The target is a putative autolytic enzyme from Lactobacillaceae.

Target sequence: MTLKFKKIAGLLMGALAAFTFATNASAAKTKIADVSQYQGSINWSKASKQLKFAIIRVQHGDTGDADFRIDTQKDINANGAYKYKVPFGQYGYAEFSSVADAKKEAKDFYKRSSSKARFYVLDNEHRKGKGSEQSYVNAWLAQMRKLTNKPLVYYSYQNYVNVHKINYSKFDGSWIANYSAKPNVSTDLWQYTSKGSLSGISGNVDLSKVVDSSTVNSWLKTSSADAAKPTYFTSLPSDKEVTASKNIYQYHDVNFKTRVSKITAGKKLSVKSITRSNGGAYRFQLTNGNYITANKAYVTD

Starting binder: MRFDERDPEVERVLDRLAREFVEAYRGYSFEFLRDLLIEIVYAGGPDFPEILEQVEDLDEREADAFVEAMLRRIRRLL

This is the structural model for those sequences.
């Protein structure tokens, strides 16, 4: 559990009041749900009080599939869970027609997923292609391993695994549905009902139980696995202009020791040179002589 | 609002975050890790959710104190 510094500071300044705002995060949070647009609008303020974590749909298939859908609630649900401190993973309903399609679905699923997701799930319960389903599953996994170090979880229902002989042992765990009994295949998280209830959700919701707590808890760790390798511009853009893609600061020096002022996202900036800090990070020099980052996560040309 | 790095809970969180940060960026120099930490804290990315969660509600003075406390720990770990 990560304790926020604001809560600690609040305890020091007004212990009783700040303590009551820390809320009962651990005591009531036992439910594990997966959700999609089919849950409609979710009251995350209420749902967060019952949730240990959530698993949130991103997509059904991908472009080229007749029934392709981006989940209409994917961003609202991910943002809601994040705002109310609900750890979450994200899942894509797979419709693999080939190895190439499996790789494409993985790339697009990752791109469409929230960067706040703690883990990713392959929902492999629908056979569409005529080739080896194992080859498609393997291709999705390999592609995701190139994109992220976050945990990768295999989901299916028990009978699908048994009928198609899917080997998911190379995943970071498994999430298996069986609504009658604990699954008879290797299972870390058991989806035990599709007819559950959760405060803040109208109608039915899928609920799961932990089978292997060590494995499932490993999915929820705050992970540096997607700590992006920084990528810099190494030369001036041809028009000598960049746009801040996020709020940034400008600094008097290349080593960012003397902060001058904030630059809001969307601001266009004229740059006259590019150089490096002592640490090797690239810096644009603005026409006013101050420096900004040349990191492509913060600025675009 | 006050950020008190001597609070045992704050100390434990800082120690953990610094270890995780150094591990995530294994092989980089202190100067580079400093550059990157500053960019994460003040510019909102690249996403390091554990750090972003801790700093999102800090004012500028508190964020400066967080960065300095992190850098002391990072230096010791290298």
């Amino acid at each position: 559990m990560t304790l926020k510094f604001k809560k600690i500071a609040g305890l020091l300044m007004g212990a009783l009041a700040a303590f009551t705002f820390a809320t009962n995060a651990s005591a009531a949070k036992t439910k594990i749900a997966d959700v999609s647009q089919y849950q409609g609008s979710i009251n995350w303020s209420k749902a967060s009080k019952q949730l240990k974590f959530a698993i949130i749909r991103v997509q059904h298939g991908d472009t080229g599939d007749a029934d392709f859908r981006i989940d209409t609630q994917k961003d609202i649900n991910a943002n809601g869970a994040y705002k109310y401190k609900v750890p979450f993973g994200q899942y894509g309903y797979a419709e693999f027609s080939s190895v190439a399609d499996a790789k494409k679905e993985a790339k697009d699923f990752y791109k469409r997923s929230s960067s706040k997701a703690r883990f990713y799930v392959l929902d492999n319960e629908h056979r569409k292609g005529k080739g080896s389903e194992q080859s498609y599953v393997n291709a999705w996994l390999a592609q995701m391993r190139k994109l992220t170090n976050k945990p990768l979880v295999y989901y299916s229902y028990q009978n699908y695994v048994n009928v198609h002989k899917i080997n998911y042992s190379k995943f970071d765990g498994s999430w298996i549905a069986n609504y009658s009994a604990k699954p008879n295949v290797s299972t870390d998280l058991w989806q035990y009902t599709s007819k559950g209830s959760l405060s803040g959700i109208s109608g039915n919701v899928d609920l799961s139980k932990v089978v292997d707590s060590s494995t499932v808890n490993s999915w929820l760790k705050t992970s540096s696995a997607d700590a992006a390798k920084p990528t810099y511009f190494t030369s001036l853009p041809s028009d000598k202009e960049v746009t801040a893609s996020k709020n940034i600061y400008q600094y008097h020096d290349v080593n960012f020791k003397t902060r001058v002022s904030k630059i809001t996202a969307g601001k266009k900036l004229s740059v006259k040179s590019i150089t490096r800090s002592n640490g090797g990070a690239y810096r644009f020099q603005l026409t006013n002589g101050n420096y900004i980052t040349a990191n492509k996560a913060y600025v675009t040309d | 609002m006050r950020f008190d790095e001597r609070d045992p809970e704050v100390e434990r969180v800082l120690d953990r975050l610094a270890r995780e940060f150094v591990e995530a960026y294994r092989g980089y120099s202190f100067e580079f890790l400093r550059d990157l930490l500053i960019e994460i804290v003040y510019a909102g990315g690249p996403d390091f959710p554990e750090i972003l969660e801790q700093v999102e509600d800090l004012d500028e003075r508190e964020a400066d104190a967080f960065v300095e406390a992190m850098l002391r720990r990072i230096r010791r770990l290298l």

All structures and outcomes here come from computational prediction, and none from measurement.

## Candidate 1

Arginine goes in place of binder Glu39, a helix 2 residue that forms a salt bridge with target Arg283 and hydrogen bonds with Thr293, Asn295 and Tyr298. The mutation is predicted to be very harmful. No reliable pose emerges, plausibly because a longer, positive side chain now faces the positive Arg283.

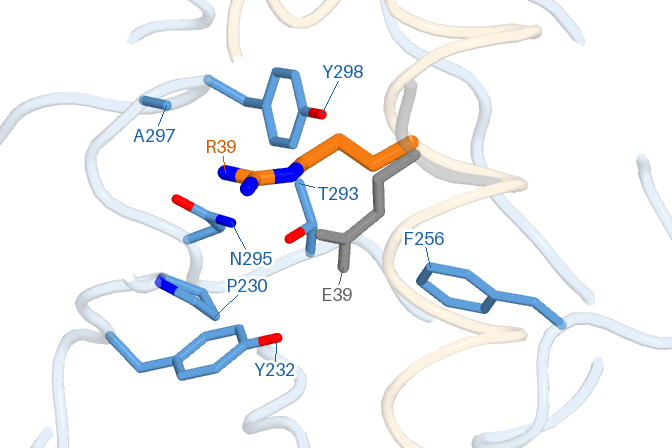
Arg39 (orange) is overlaid on binder Glu39 (gray), with target residues including Thr293, Asn295 and Tyr298 in blue. Dashes in these pictures mark polar contacts in a single prediction; only those that persist from model to model count as bonds in the text.

## Candidate 2

Tyrosine goes in place of binder Phe32, which rests against target Pro230, Tyr232 and Gly279 from helix 2. The candidate comes out far behind in the prediction. Its placement is uncertain, but this largely nonpolar patch may lack room or a partner for the added hydroxyl.

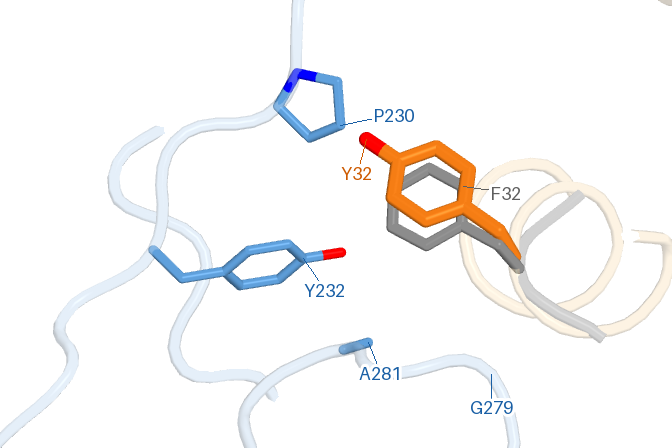
Tyrosine is overlaid on binder Phe32 beside target Pro230, Tyr232 and Gly279.

## Candidate 3

The binder takes methionine in place of Leu14, tyrosine in place of Ile38 and phenylalanine in place of Glu39. Leu14, in helix 1, has no lasting target contact; in helix 2, Ile38 touches target Phe256 and Glu39 pairs with Arg283. A much weaker binder is expected, and no dependable pose is found. Losing the salt bridge is a likely cause, though the three effects cannot be separated.

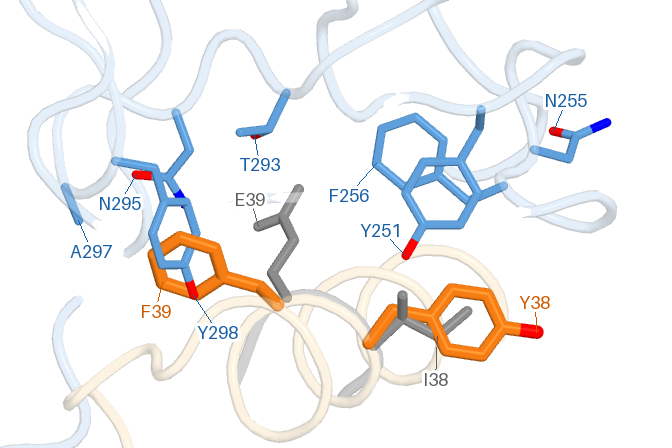
Tyr38 and Phe39 are overlaid on the parent near target Phe256, Thr293 and Tyr298.

## Candidate 4

This binder has glutamine in place of Tyr28, valine in place of Glu39 and histidine in place of Gln54. Loop residue Tyr28 grazes target Lys229 and Pro230, Gln54 in helix 3 grazes target Leu3, and Glu39 holds its polar network. The combination is predicted to be very harmful, leaving the pose unresolved. Suspicion falls on position 39, without being isolated there.

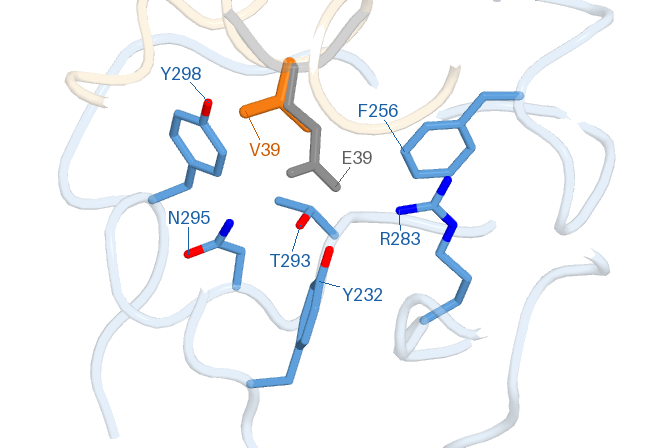
Valine is overlaid on binder Glu39 near target Arg283, Thr293 and Asn295.

## Candidate 5

Phenylalanine goes in place of binder Tyr42, which lies against target Tyr249 and Arg259 at the end of helix 2. It comes out ahead in the prediction and becomes the parent. The ring keeps both partners, suggesting that the hydroxyl is dispensable. The gain may come from a shifted pose, in which binder Arg16 hydrogen bonds through its backbone to target Asn149, and binder Glu23 reaches target Tyr110 and Tyr120.

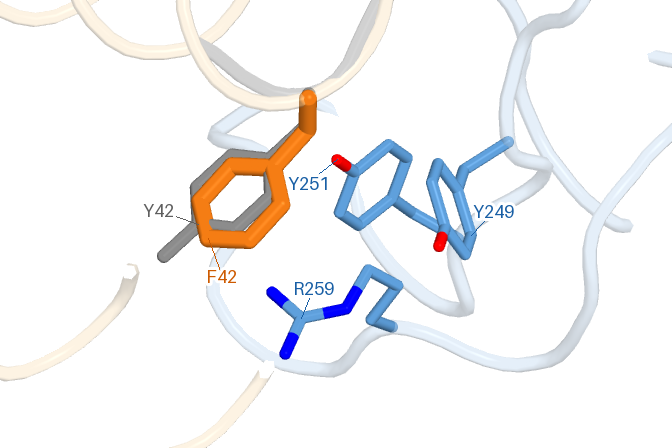
Binder Tyr42 is overlaid on its phenylalanine replacement beside target Tyr249 and Arg259.

## Candidate 6

The binder receives aspartate in place of Glu20, arginine in place of Tyr28 and leucine in place of Glu39. Glu20, in helix 1, touches target Ser224, Tyr28 brushes Lys229, and Glu39 bonds with Arg283, Thr293 and Asn295. The prediction puts this far behind the parent, with no trustworthy pose. Leucine cannot make glutamate's polar bonds, although the other mutations may contribute.

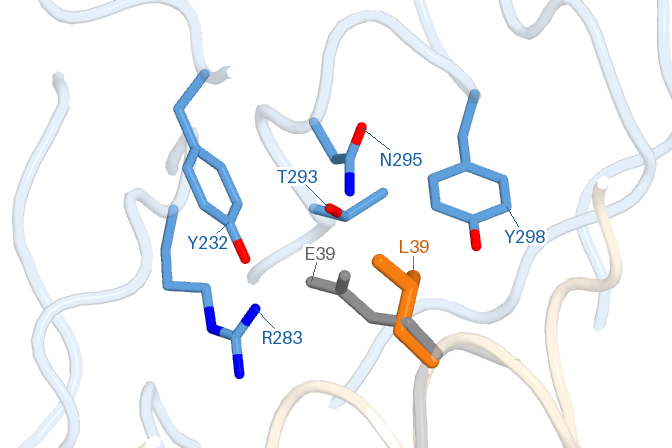
Leucine is overlaid on binder Glu39 near target Arg283, Thr293 and Asn295.

## Candidate 7

Leucine goes in place of binder Asp47, a loop residue sharing a backbone hydrogen bond with target Ala228. The mutation is predicted to be helpful and joins Phe42 in the parent. Leu47 keeps that bond and adds packing against target Ala228, Ala297 and Tyr298, a nonpolar surface that probably suits leucine better than a carboxylate. Polar contacts along binder helix 1 also rearrange.

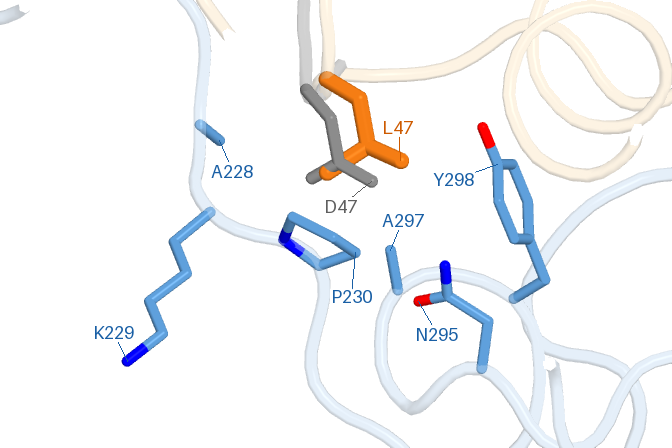
Leucine replaces binder Asp47 beside target Ala228, Ala297 and Tyr298.

## Candidate 8

Tryptophan goes in place of binder Glu9, which skims target Thr2 from helix 1. The change is predicted to be harmless but no help, so the parent stays. Trp9 only brushes target Phe5, probably burying too little of its ring to matter.

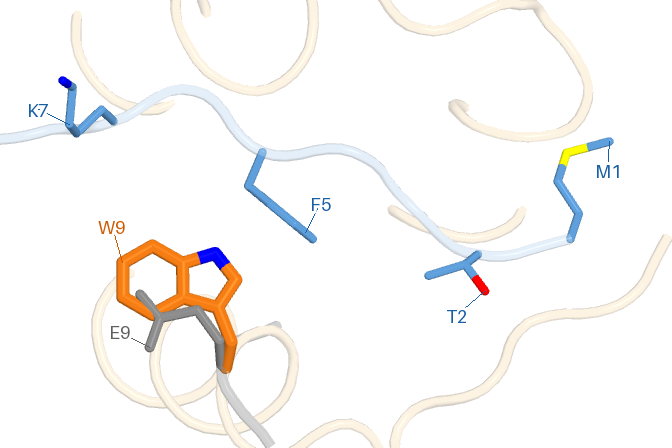
Tryptophan replaces binder Glu9 near target Thr2 and Phe5.

## Candidate 9

Leucine goes in place of binder Glu62, a helix 4 residue without a stable target contact. This is expected to be a weaker binder and is dropped. Leu62 finds no steady partner either, but the pose moves and helix 1 loses hydrogen bonds to target Lys146, Ser223 and Tyr110. Local contacts do not explain the movement.

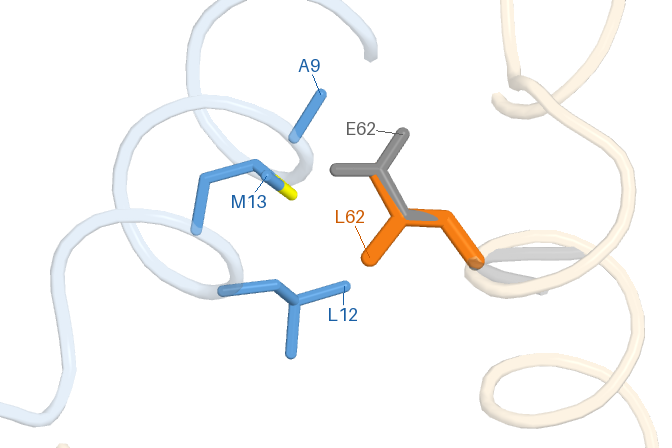
Binder Glu62 is overlaid on its leucine replacement, with target Ala9, Leu12 and Met13.

## Candidate 10

Valine goes in place of binder Glu39, whose partners in this parent include target Tyr232, Arg283, Thr293 and Asn295. On its own, the mutation is predicted to be very harmful. Val39 touches target Phe256 and Tyr298 in a displaced pose, but the salt bridge and hydrogen bonds are gone. Nonpolar packing apparently cannot replace them.

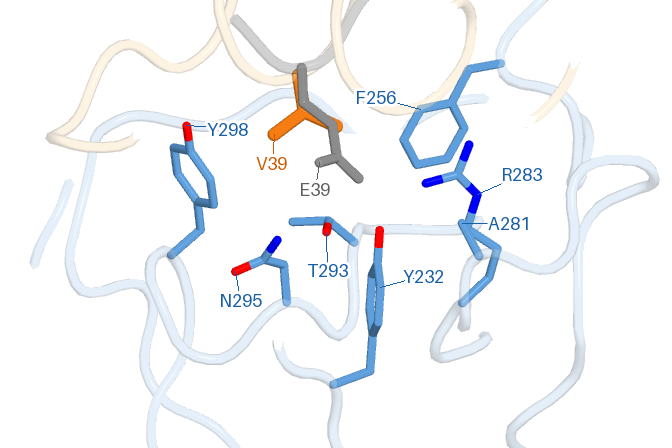
Valine replaces binder Glu39 among target Phe256, Arg283 and Tyr298.

## Candidate 11

The binder carries isoleucine in place of Val10, valine in place of Glu39 and threonine in place of Glu50. Val10 in helix 1 touches target Phe5, Glu39 pairs with Arg283, and Glu50 in helix 3 hydrogen bonds to Ser223. The candidate comes out far behind in the prediction, without a credible pose. Valine at 39 could account for this alone, so little is learned about the other two.

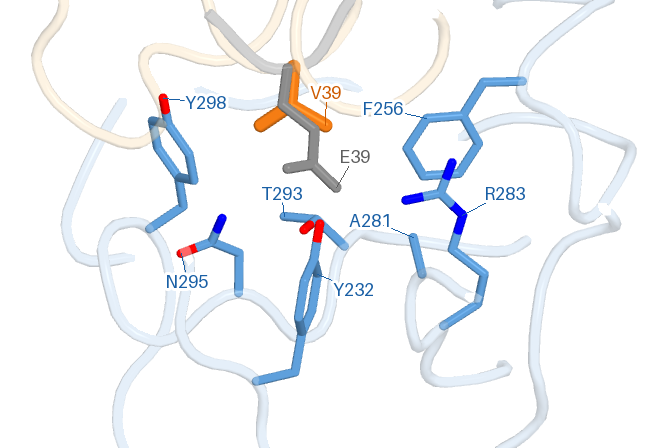
Valine is overlaid on binder Glu39 near target Tyr232, Arg283 and Asn295.

## Candidate 12

Histidine goes in place of binder Glu20, which hydrogen bonds to target Ser223. The prediction is about level, and the parent is kept. His20 leans on target Asn149 instead, while binder Arg19, Glu23 and Arg26 shed contacts, suggesting that this region's particular bonds matter little.

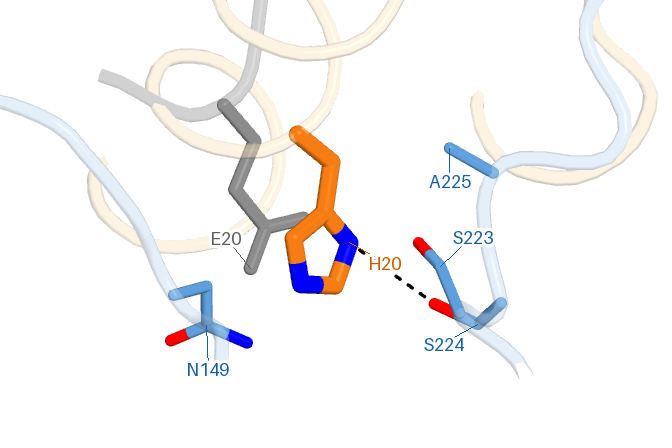
Histidine replaces binder Glu20 near target Asn149 and Ser223.

## Candidate 13

The binder takes serine in place of Arg2, glutamate in place of Gln54 and arginine in place of Ala63. Arg2, in the opening loop, grazes target Met1, Gln54 rests on target Phe5, and Ala63 in helix 4 has no steady partner. This is expected to be a stronger binder, and all three mutations pass into the parent.

Ser2 and Arg63 make no lasting target contact, and Glu54 only skims target Lys7. Binder Arg19 gains a hydrogen bond to target Asn149 as some other contacts lapse. Attraction to Lys7 might help, but the contacts give no clear explanation and no single mutation can be credited.

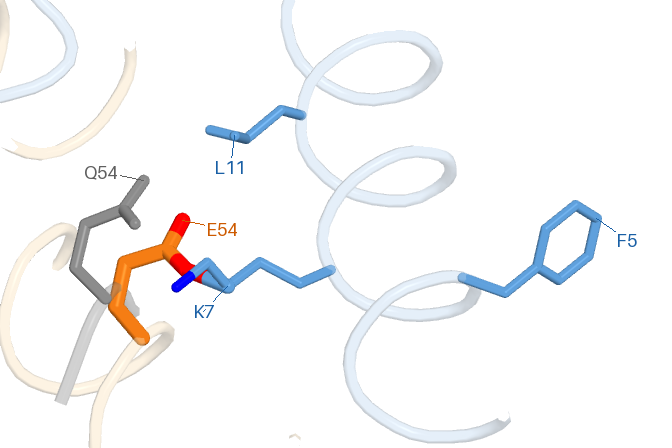
Glutamate replaces binder Gln54 near target Phe5, Lys7 and Leu11.

## Candidate 14

Aspartate goes in place of binder Leu52, a helix 3 residue with no persistent target contact. It is predicted to be harmless, without benefit, and is not retained. Asp52 also lacks a target partner. The pose shifts, exchanging contacts around target Asn149 and Tyr110 for others at target Lys6, Ala9 and Leu12, perhaps an even trade.

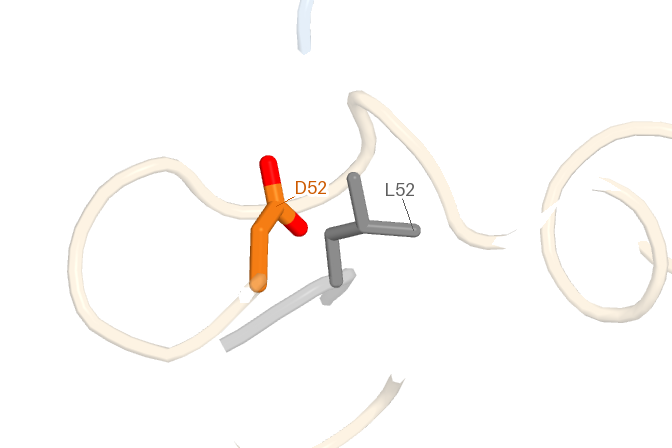
Binder Leu52 is overlaid on its aspartate replacement, with no target residue close enough to draw.

## Candidate 15

Glutamate goes in place of binder Met1, which lightly touches target Lys4. Predicted binding is essentially unchanged, and the parent stands. Glu1 makes no stable contact, consistent with a chain end that contributes little.

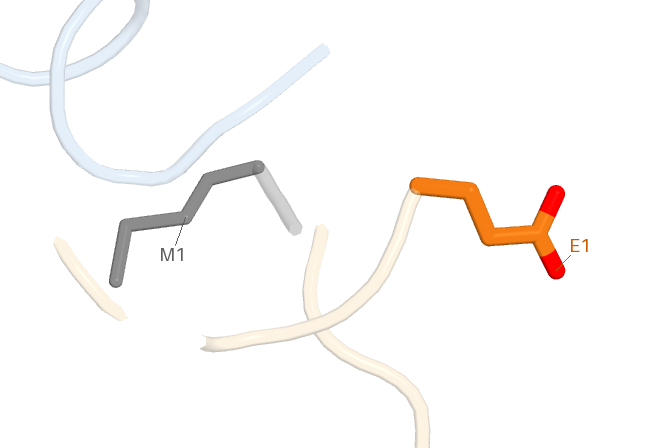
Binder Met1 is overlaid on its glutamate replacement, with no target residue in range.

## Candidate 16

Phenylalanine goes in place of binder Glu20, now hydrogen bonded to target Ser224. The candidate comes out about even in the prediction and is set aside. The ring lies against target Asn149 and Ser224, possibly offsetting the hydrogen bonds lost here and at binder Arg19.

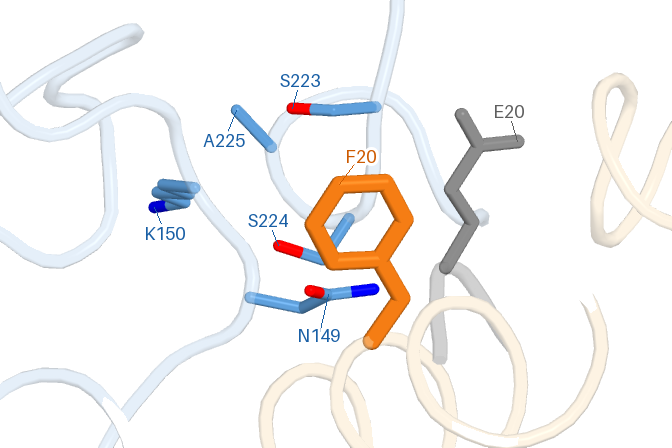
Phenylalanine replaces binder Glu20 beside target Asn149 and Ser224.

## Candidate 17

Arginine goes in place of binder Glu20, the partner of target Ser224. The charge reversal is predicted to be neutral, leaving the parent in place. Arg20 touches target Pro151 and sits near the like-charged Arg145. In the altered pose, binder Arg19 and Glu23 lose contacts while binder Glu56 gains a salt bridge to target Lys4, which may compensate.

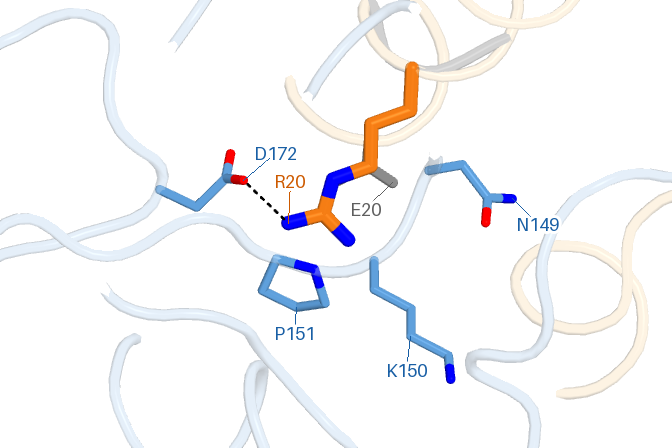
Binder Glu20 is overlaid on its arginine replacement near target Asn149 and Pro151.

## The resulting design

Candidate 13 is the best overall and is expected to be a far stronger binder than the start. It carries the new residues Ser2, Phe42, Leu47, Glu54 and Arg63, and its interface is predicted with confidence.

Final binder: MSFDERDPEVERVLDRLAREFVEAYRGYSFEFLRDLLIEIVFAGGPLFPEILEEVEDLDERERDAFVEAMLRRIRRLL

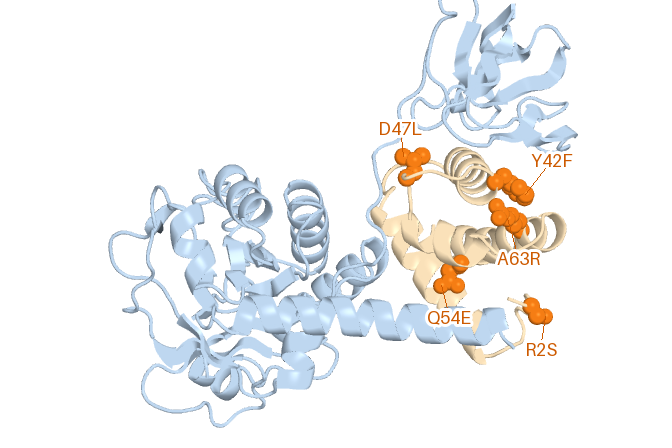
The final complex shows the target in pale blue and the binder in pale orange, with mutated side chains as orange spheres.

## What the predictions favor

The predictions favor an interface built on binder helix 2. Position 39 calls for glutamate, which pairs with target Arg283 and hydrogen bonds to Tyr232, Thr293 and Asn295. Position 32 favors phenylalanine against target Pro230, Tyr232, Gly279 and Ala281. Two other binder sites reward less polar side chains: phenylalanine at 42 against target Tyr249 and Arg259, and leucine at 47 against Ala228, Ala297 and Tyr298.

Binder Asp35 also pairs with target Arg283, binder Glu60 and Glu39's neighbor Ile38 meet target Arg259 and Phe256 respectively, and binder Asp64 adds a salt bridge to Arg259. None is mutated alone, so their preferences remain open. Binder position 20 accepts acidic, basic and aromatic side chains, and the mutations tried at 1, 9 and 52 make little predicted difference.

The main changes to avoid are replacing binder Glu39 with a positive or nonpolar residue and adding a hydroxyl to Phe32. Leucine at binder position 62 is also disfavored in the prediction, even though it makes no steady contact with the target.